The target is a YozE SAM-like domain-containing protein from Sphingobium, and the sequence used may be one domain of it. The site is a helical, strongly acidic surface with a few nonpolar side chains.

Target sequence: MDTNEQGEAFGAWLLKQAGRDDWIGTLAKKAKNDPKFQKSLTPDDLRKRLHDAGAEGDSFEALDDAEAEWLNA

The binder is a nanobody (VHH), numbered sequentially along its chain.

Starting sequence: EVQLVESGGGVVQPGGSLRLSCAASGFTFSISRMYWYRQAAGIERELIASISYDGYANYVDSVKGRFTISRDNSENTMYLQMNSLRAEDTGLYYCTALALELIGGPYRRVLYWGQGTLVTVSS

Co-folded model of the target and the binder:
């Protein structure tokens, strides 16, 4: 899915989550600090980037939960 | 037909405990991510806990150490043990599932919601 019901792409939505005091906020802060991060990224795009970067399982857990929150937004 | 049925809500005093249950049917529970949300009056629903299919759990800071999410895949049931309850925990608690579904093509992630169970923490 390219956007949620509010018409917002996942990457753009995730960057707005950096203020959260939870595991999704941690992922969002990492995204905000990544100069190569694109607002147009889908959850699957980011999943592939995490896989290619050898990310830890915590990041994949946070991404899956962020996707659920984004779909709920 | 997917169903998520929450139970276990009620009225308790501050410091008390409740155990919520979410009985699931109509999808493959054992490979689904499960969530508890809560909604206080006048506030948007908030995610409070998540659990992966194999038991990896996350919590928001406000419930960490007091609430425990768990699941029993043989019973198709998720639980939320709530201890040391506070007035600010009052609200409607929803069970949700992020399920994989085949819809005329490739699998899709679909989010399902229960009806909610009311928790009131009051003296």

All structures and binding outcomes here are computed predictions, not measurements.

## Round 1: N58L

The predicted call for N58L is worse than the start. In CDR2, N58 rests against target W23, whereas the leucine variant cannot be placed reliably. Nonpolar character alone appears insufficient beside this tryptophan.

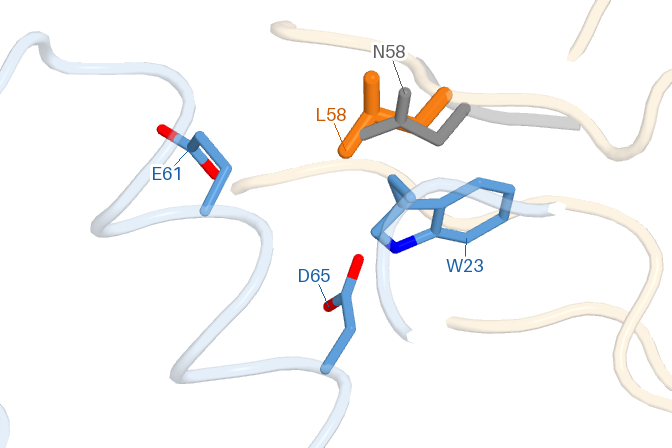
N58L is shown near target W23, E61 and D65, with the old side chain gray, the new one orange and target residues blue. Each close-up shows one of several predicted models, with close polar atoms joined by dashes; the text counts only contacts that most of the models share.

## Round 2: Y59P

Y59P is expected to raise affinity greatly and becomes the running best. CDR2 residue Y59 only grazes target W23, and proline makes no lasting contact. Elsewhere, binder Y35 gains a hydrogen bond to the target D64 backbone, binder R45 gains one to target N72, and binder L98 meets target D64.

Binder D54 no longer lies near the like charge of target E61, although binder R33 loses its salt bridge to target D64 and binder L47 leaves target W23. Proline restricts the backbone, so it may act indirectly by reseating the binder.

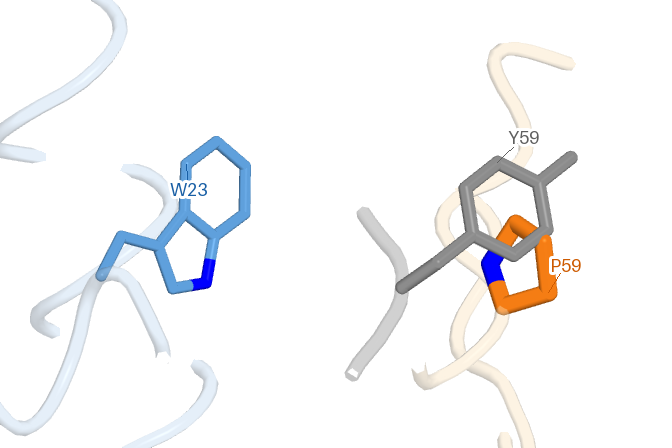
Y59P is shown with target W23.

## Round 3: N58S

The modeled effect of N58S is strongly unfavorable for binding. The variant has no dependable placement, perhaps because serine is too short to maintain this CDR2 contact with target W23.

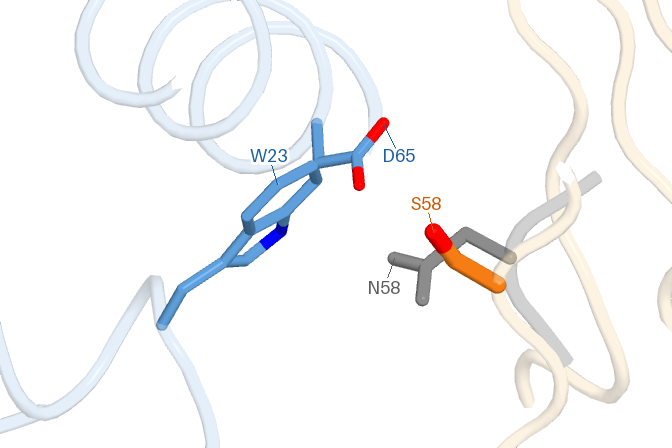
N58S is shown with target W23 and D65.

## Round 4: Y35V/R109F

The Y35V/R109F variant is predicted to bind much less strongly. In CDR1, Y35 hydrogen-bonds to target D65 and the D64 backbone and lies against A68. In CDR3, R109 forms salt bridges with target D64 and E67. Neither new side chain can supply those polar bonds, and no clear binding mode emerges, but the two effects cannot be separated.

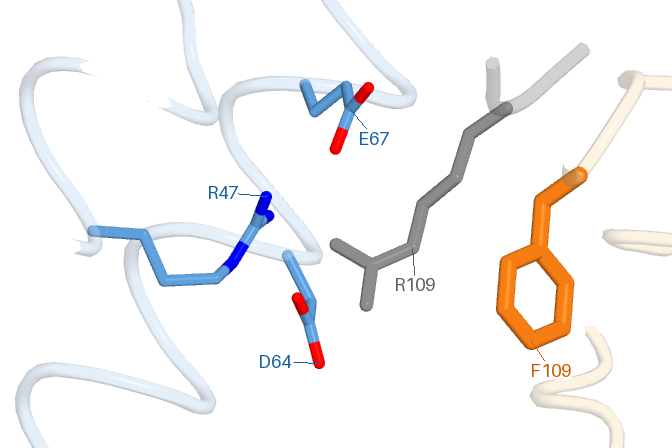
R109F is overlaid on the earlier pose with target R47, D64 and E67.

## Round 5: R33Y/R109Y

The computed outcome of R33Y/R109Y is a large loss of target engagement. CDR1 residue R33 pairs with target E61 and D65, as binder R109 does with target D64 and E67. Removing both positive charges from an acidic site plausibly explains why the variant finds no definite position.

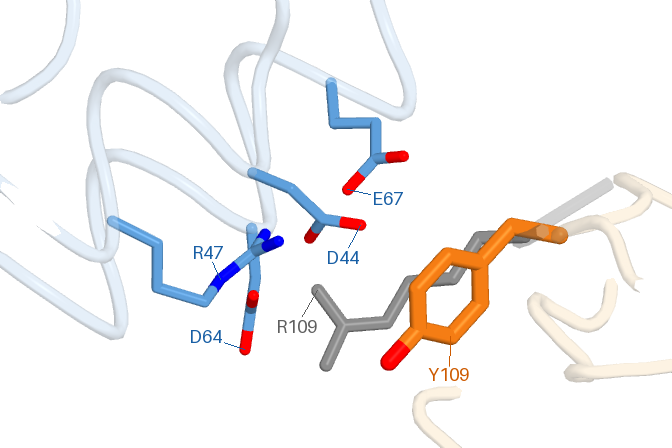
R109Y is overlaid on the earlier pose with target D44, R47, D64 and E67.

## Round 6: Y35R/L98R

For Y35R/L98R, the predicted call is far worse. The pair replaces the hydrogen-bonding ring of binder Y35 and the CDR3 leucine that touches target D64, and the resulting complex is uncertain. Positive charge apparently does not help everywhere, possibly because long arginines fit poorly at one or both positions.

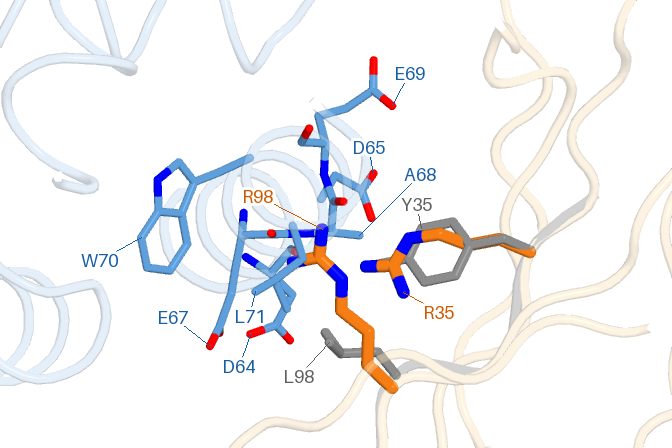
Y35R/L98R is overlaid on the earlier pose with target D64, D65 and E67 through L71.

## Round 7: L111M

L111M is expected to lower affinity sharply. In CDR3, L111 sits against target A68, L71 and N72, while the methionine variant yields no trustworthy arrangement. Both residues are hydrophobic, which suggests that leucine's particular shape matters.

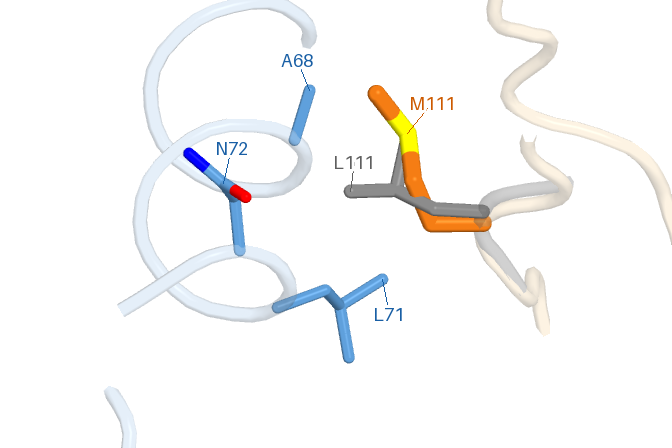
L111M is shown with target A68, L71 and N72.

## Round 8: Y56R/L98I

The modeled effect of Y56R/L98I is favorable, and both replacements join Y59P in the running best. In CDR2, Y56 has no persistent contact, whereas R56 forms a salt bridge with target E61. In CDR3, isoleucine trades leucine's contact with target D64 for E67, A68 and L71, a more nonpolar setting.

Target D65 gains a hydrogen bond from binder N58 and loses one from binder Y35, while binder R109 gives up its bridge to target D64. The added charge pair, the new packing or both could account for the gain.

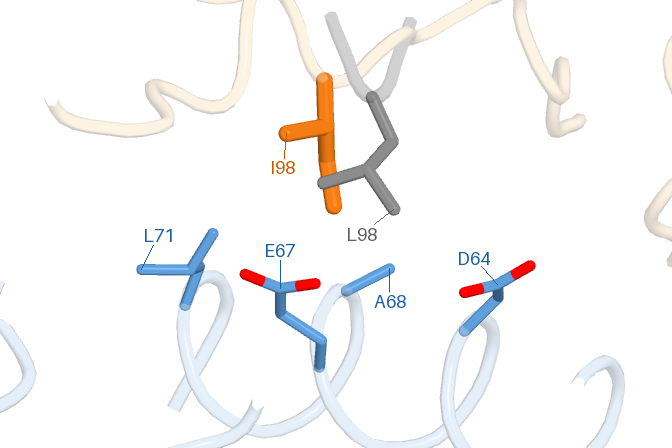
L98I is shown with target D64, E67, A68 and L71.

## Round 9: R33E/I98N

The R33E/I98N variant is predicted to bind far less strongly. Glutamate reverses the charge facing target E61 and D65, and asparagine puts a polar group where isoleucine meets target A68 and L71. Either could explain the lack of a reliable fit.

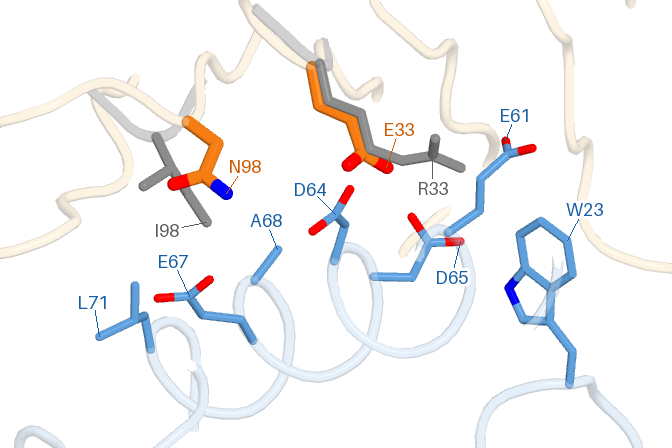
R33E/I98N is overlaid on the earlier pose with target residues including E61, D65, A68 and L71.

## Round 10: Y35N/I98V

The computed outcome of Y35N/I98V is a large loss. Binder Y35 reaches the target D64 backbone, D65 and A68, while binder I98 covers target E67, A68 and L71. Both replacements are smaller and may leave gaps, though the modeled complex is too uncertain to confirm this.

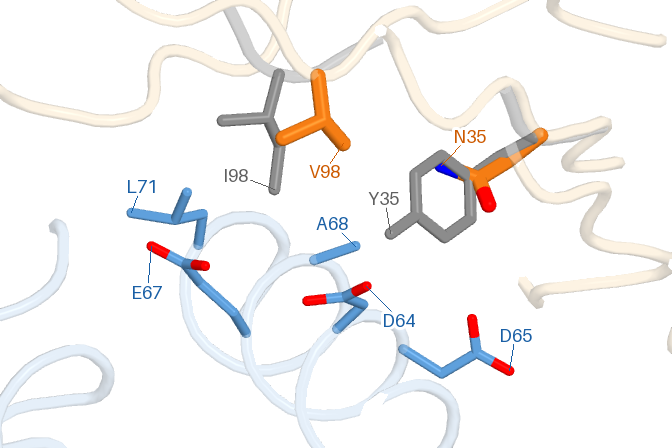
Y35N/I98V is overlaid on the earlier pose with target D64, D65, E67, A68 and L71.

## Round 11: I98Y

The predicted call for I98Y is much worse. The variant has no settled orientation, and a tyrosine ring may be too bulky for the space isoleucine fills against target E67, A68 and L71.

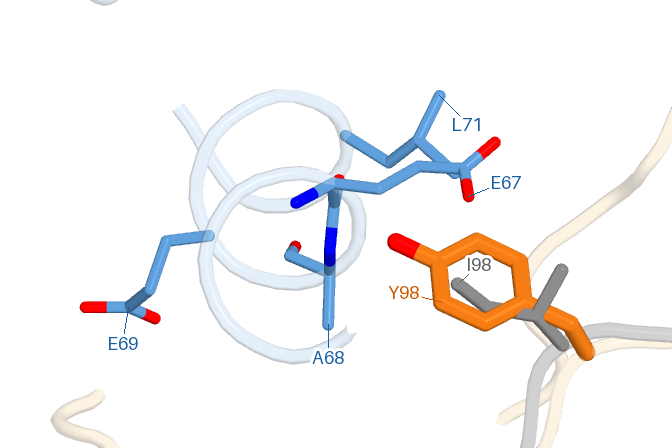
I98Y is overlaid on the earlier pose with target E67, A68, E69 and L71.

## Round 12: R33Y/R109Y

R33Y/R109Y, now in the binder carrying Y56R/L98I, is again expected to lower affinity greatly. Tyrosines cannot replace the salt bridges from binder R33 to target E61 and D65, or from binder R109 to target E67. Placement is unreliable, so the added arginine at binder position 56 apparently does not compensate.

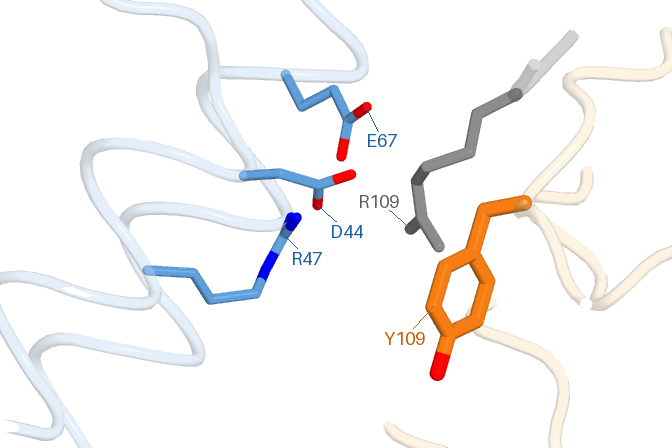
R109Y is overlaid on the earlier pose with target D44, R47 and E67.

## Round 13: R33H

The modeled effect of R33H is strongly unfavorable. Histidine is shorter than arginine and mostly neutral, so it probably cannot sustain the bridges to target E61 and D65. Changing this position alone is enough to leave the binding mode unresolved.

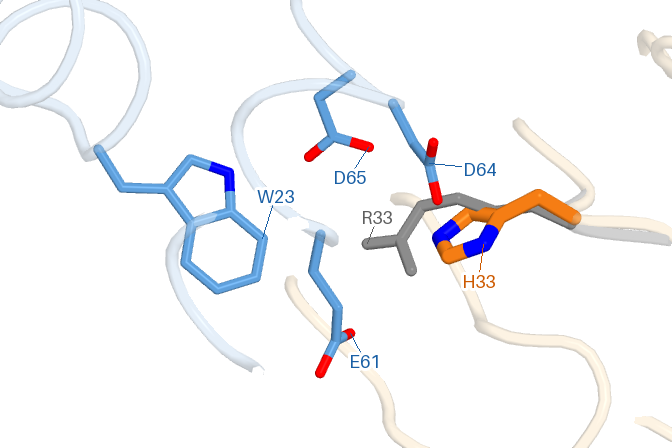
R33H is overlaid on the earlier pose with target W23, E61, D64 and D65.

## Round 14: R109F

The R109F variant is predicted to bind much more weakly. Phenylalanine removes a like charge near target R47 but also the salt bridge to target E67, and no convincing complex results. The attraction seems to outweigh the nearby repulsion.

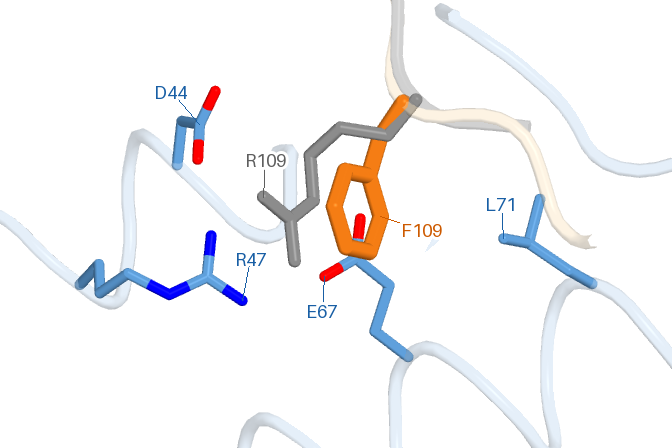
R109F is overlaid on the earlier pose with target D44, R47, E67 and L71.

## Round 15: N58H

The computed outcome of N58H is improved engagement, and it enters the running best. Histidine keeps the contact with target W23 but lacks asparagine's hydrogen bond to target D65, so the contacts alone do not explain the gain. A flat, polar ring may suit a tryptophan beside acidic residues, consistent with the poorer results for leucine and serine.

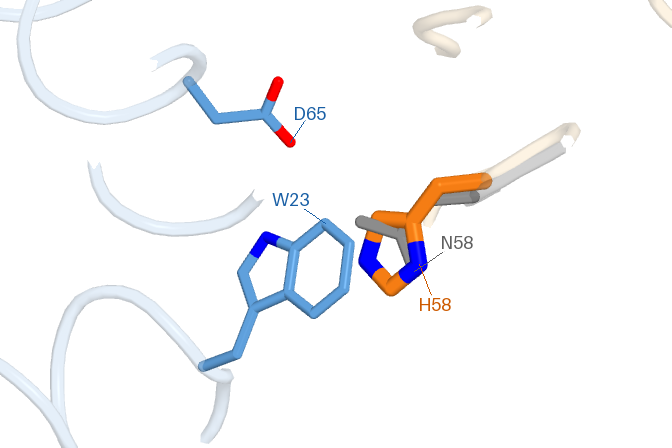
N58H is shown with target W23 and D65.

## Round 16: R33K

For R33K, the predicted call is far worse. Lysine retains the bridges to target E61 and D65 and the contact with D64, and exchanges packing against E61 for a hydrogen bond to its backbone. Elsewhere, binder R45 loses its backbone hydrogen bond to target N72, and binder L47 leaves target D65. Charge alone seems insufficient, and arginine's broad, flat tip may help position the wider interface.

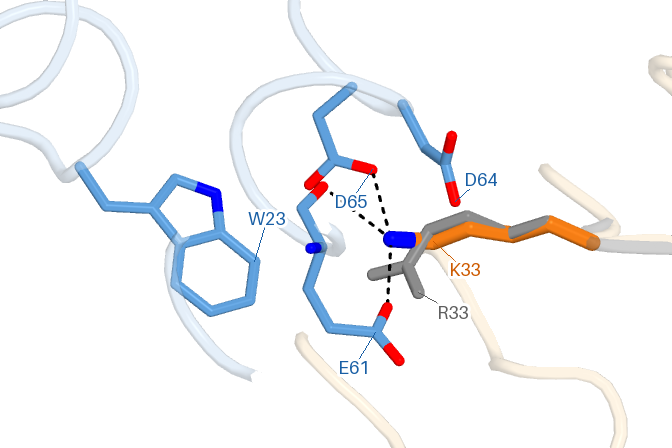
R33K is shown with target W23, E61, D64 and D65.

## Round 17: L111V

L111V is expected to reduce affinity greatly. The variant cannot be positioned with certainty, and valine may be too short to span target A68, L71 and N72. Together with L111M, this suggests a need for both leucine's reach and its branching.

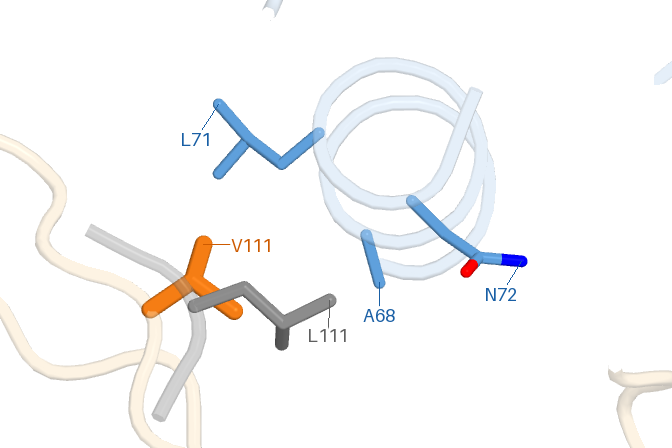
L111V is overlaid on the earlier pose with target A68, L71 and N72.

## The best design

The top-ranked variant carries Y56R/N58H/Y59P/L98I. Its interface is modeled with confidence, and it is predicted to bind far better than the start.

Final sequence: EVQLVESGGGVVQPGGSLRLSCAASGFTFSISRMYWYRQAAGIERELIASISYDGRAHPVDSVKGRFTISRDNSENTMYLQMNSLRAEDTGLYYCTAIALELIGGPYRRVLYWGQGTLVTVSS

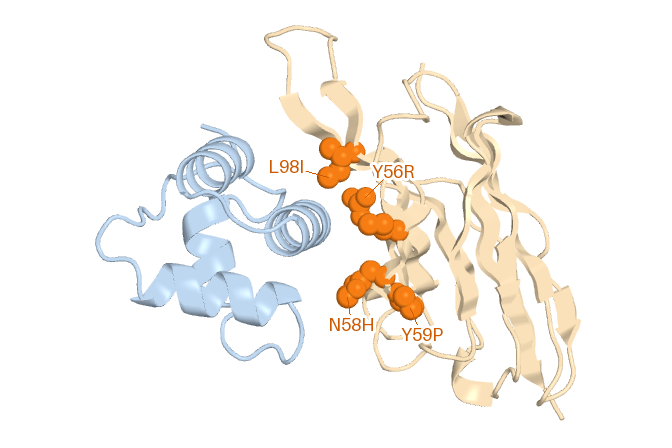
The final complex shows the target in pale blue and the binder in pale orange, with side chains that differ from the start as orange spheres.

## What the target wants

The predictions favor arginines facing the target's acids: binder R33 at target E61 and D65, and binder R109 at target E67. Binder R56 also pairs with target E61, although its benefit is seen only alongside L98I. The nonpolar patch at target A68 and L71 favors the branched binder residues I98 and L111. Target W23 is best matched by histidine at binder position 58, and proline at 59 appears to help indirectly.

The favored interface also retains hydrogen bonds from binder Y35, S50, Y37 and R45 to the target's D64 backbone, D65, E69 and N72, respectively. Of these, only Y35 is varied, always in pairs that fare much worse.

In the binder, the predictions argue against lysine or histidine at 33, phenylalanine at 109, leucine or serine at 58, tyrosine at 98, and methionine or valine at 111. They also disfavor arginines at 35 and 98 together, so positive charge appears useful only where its position and shape fit the site.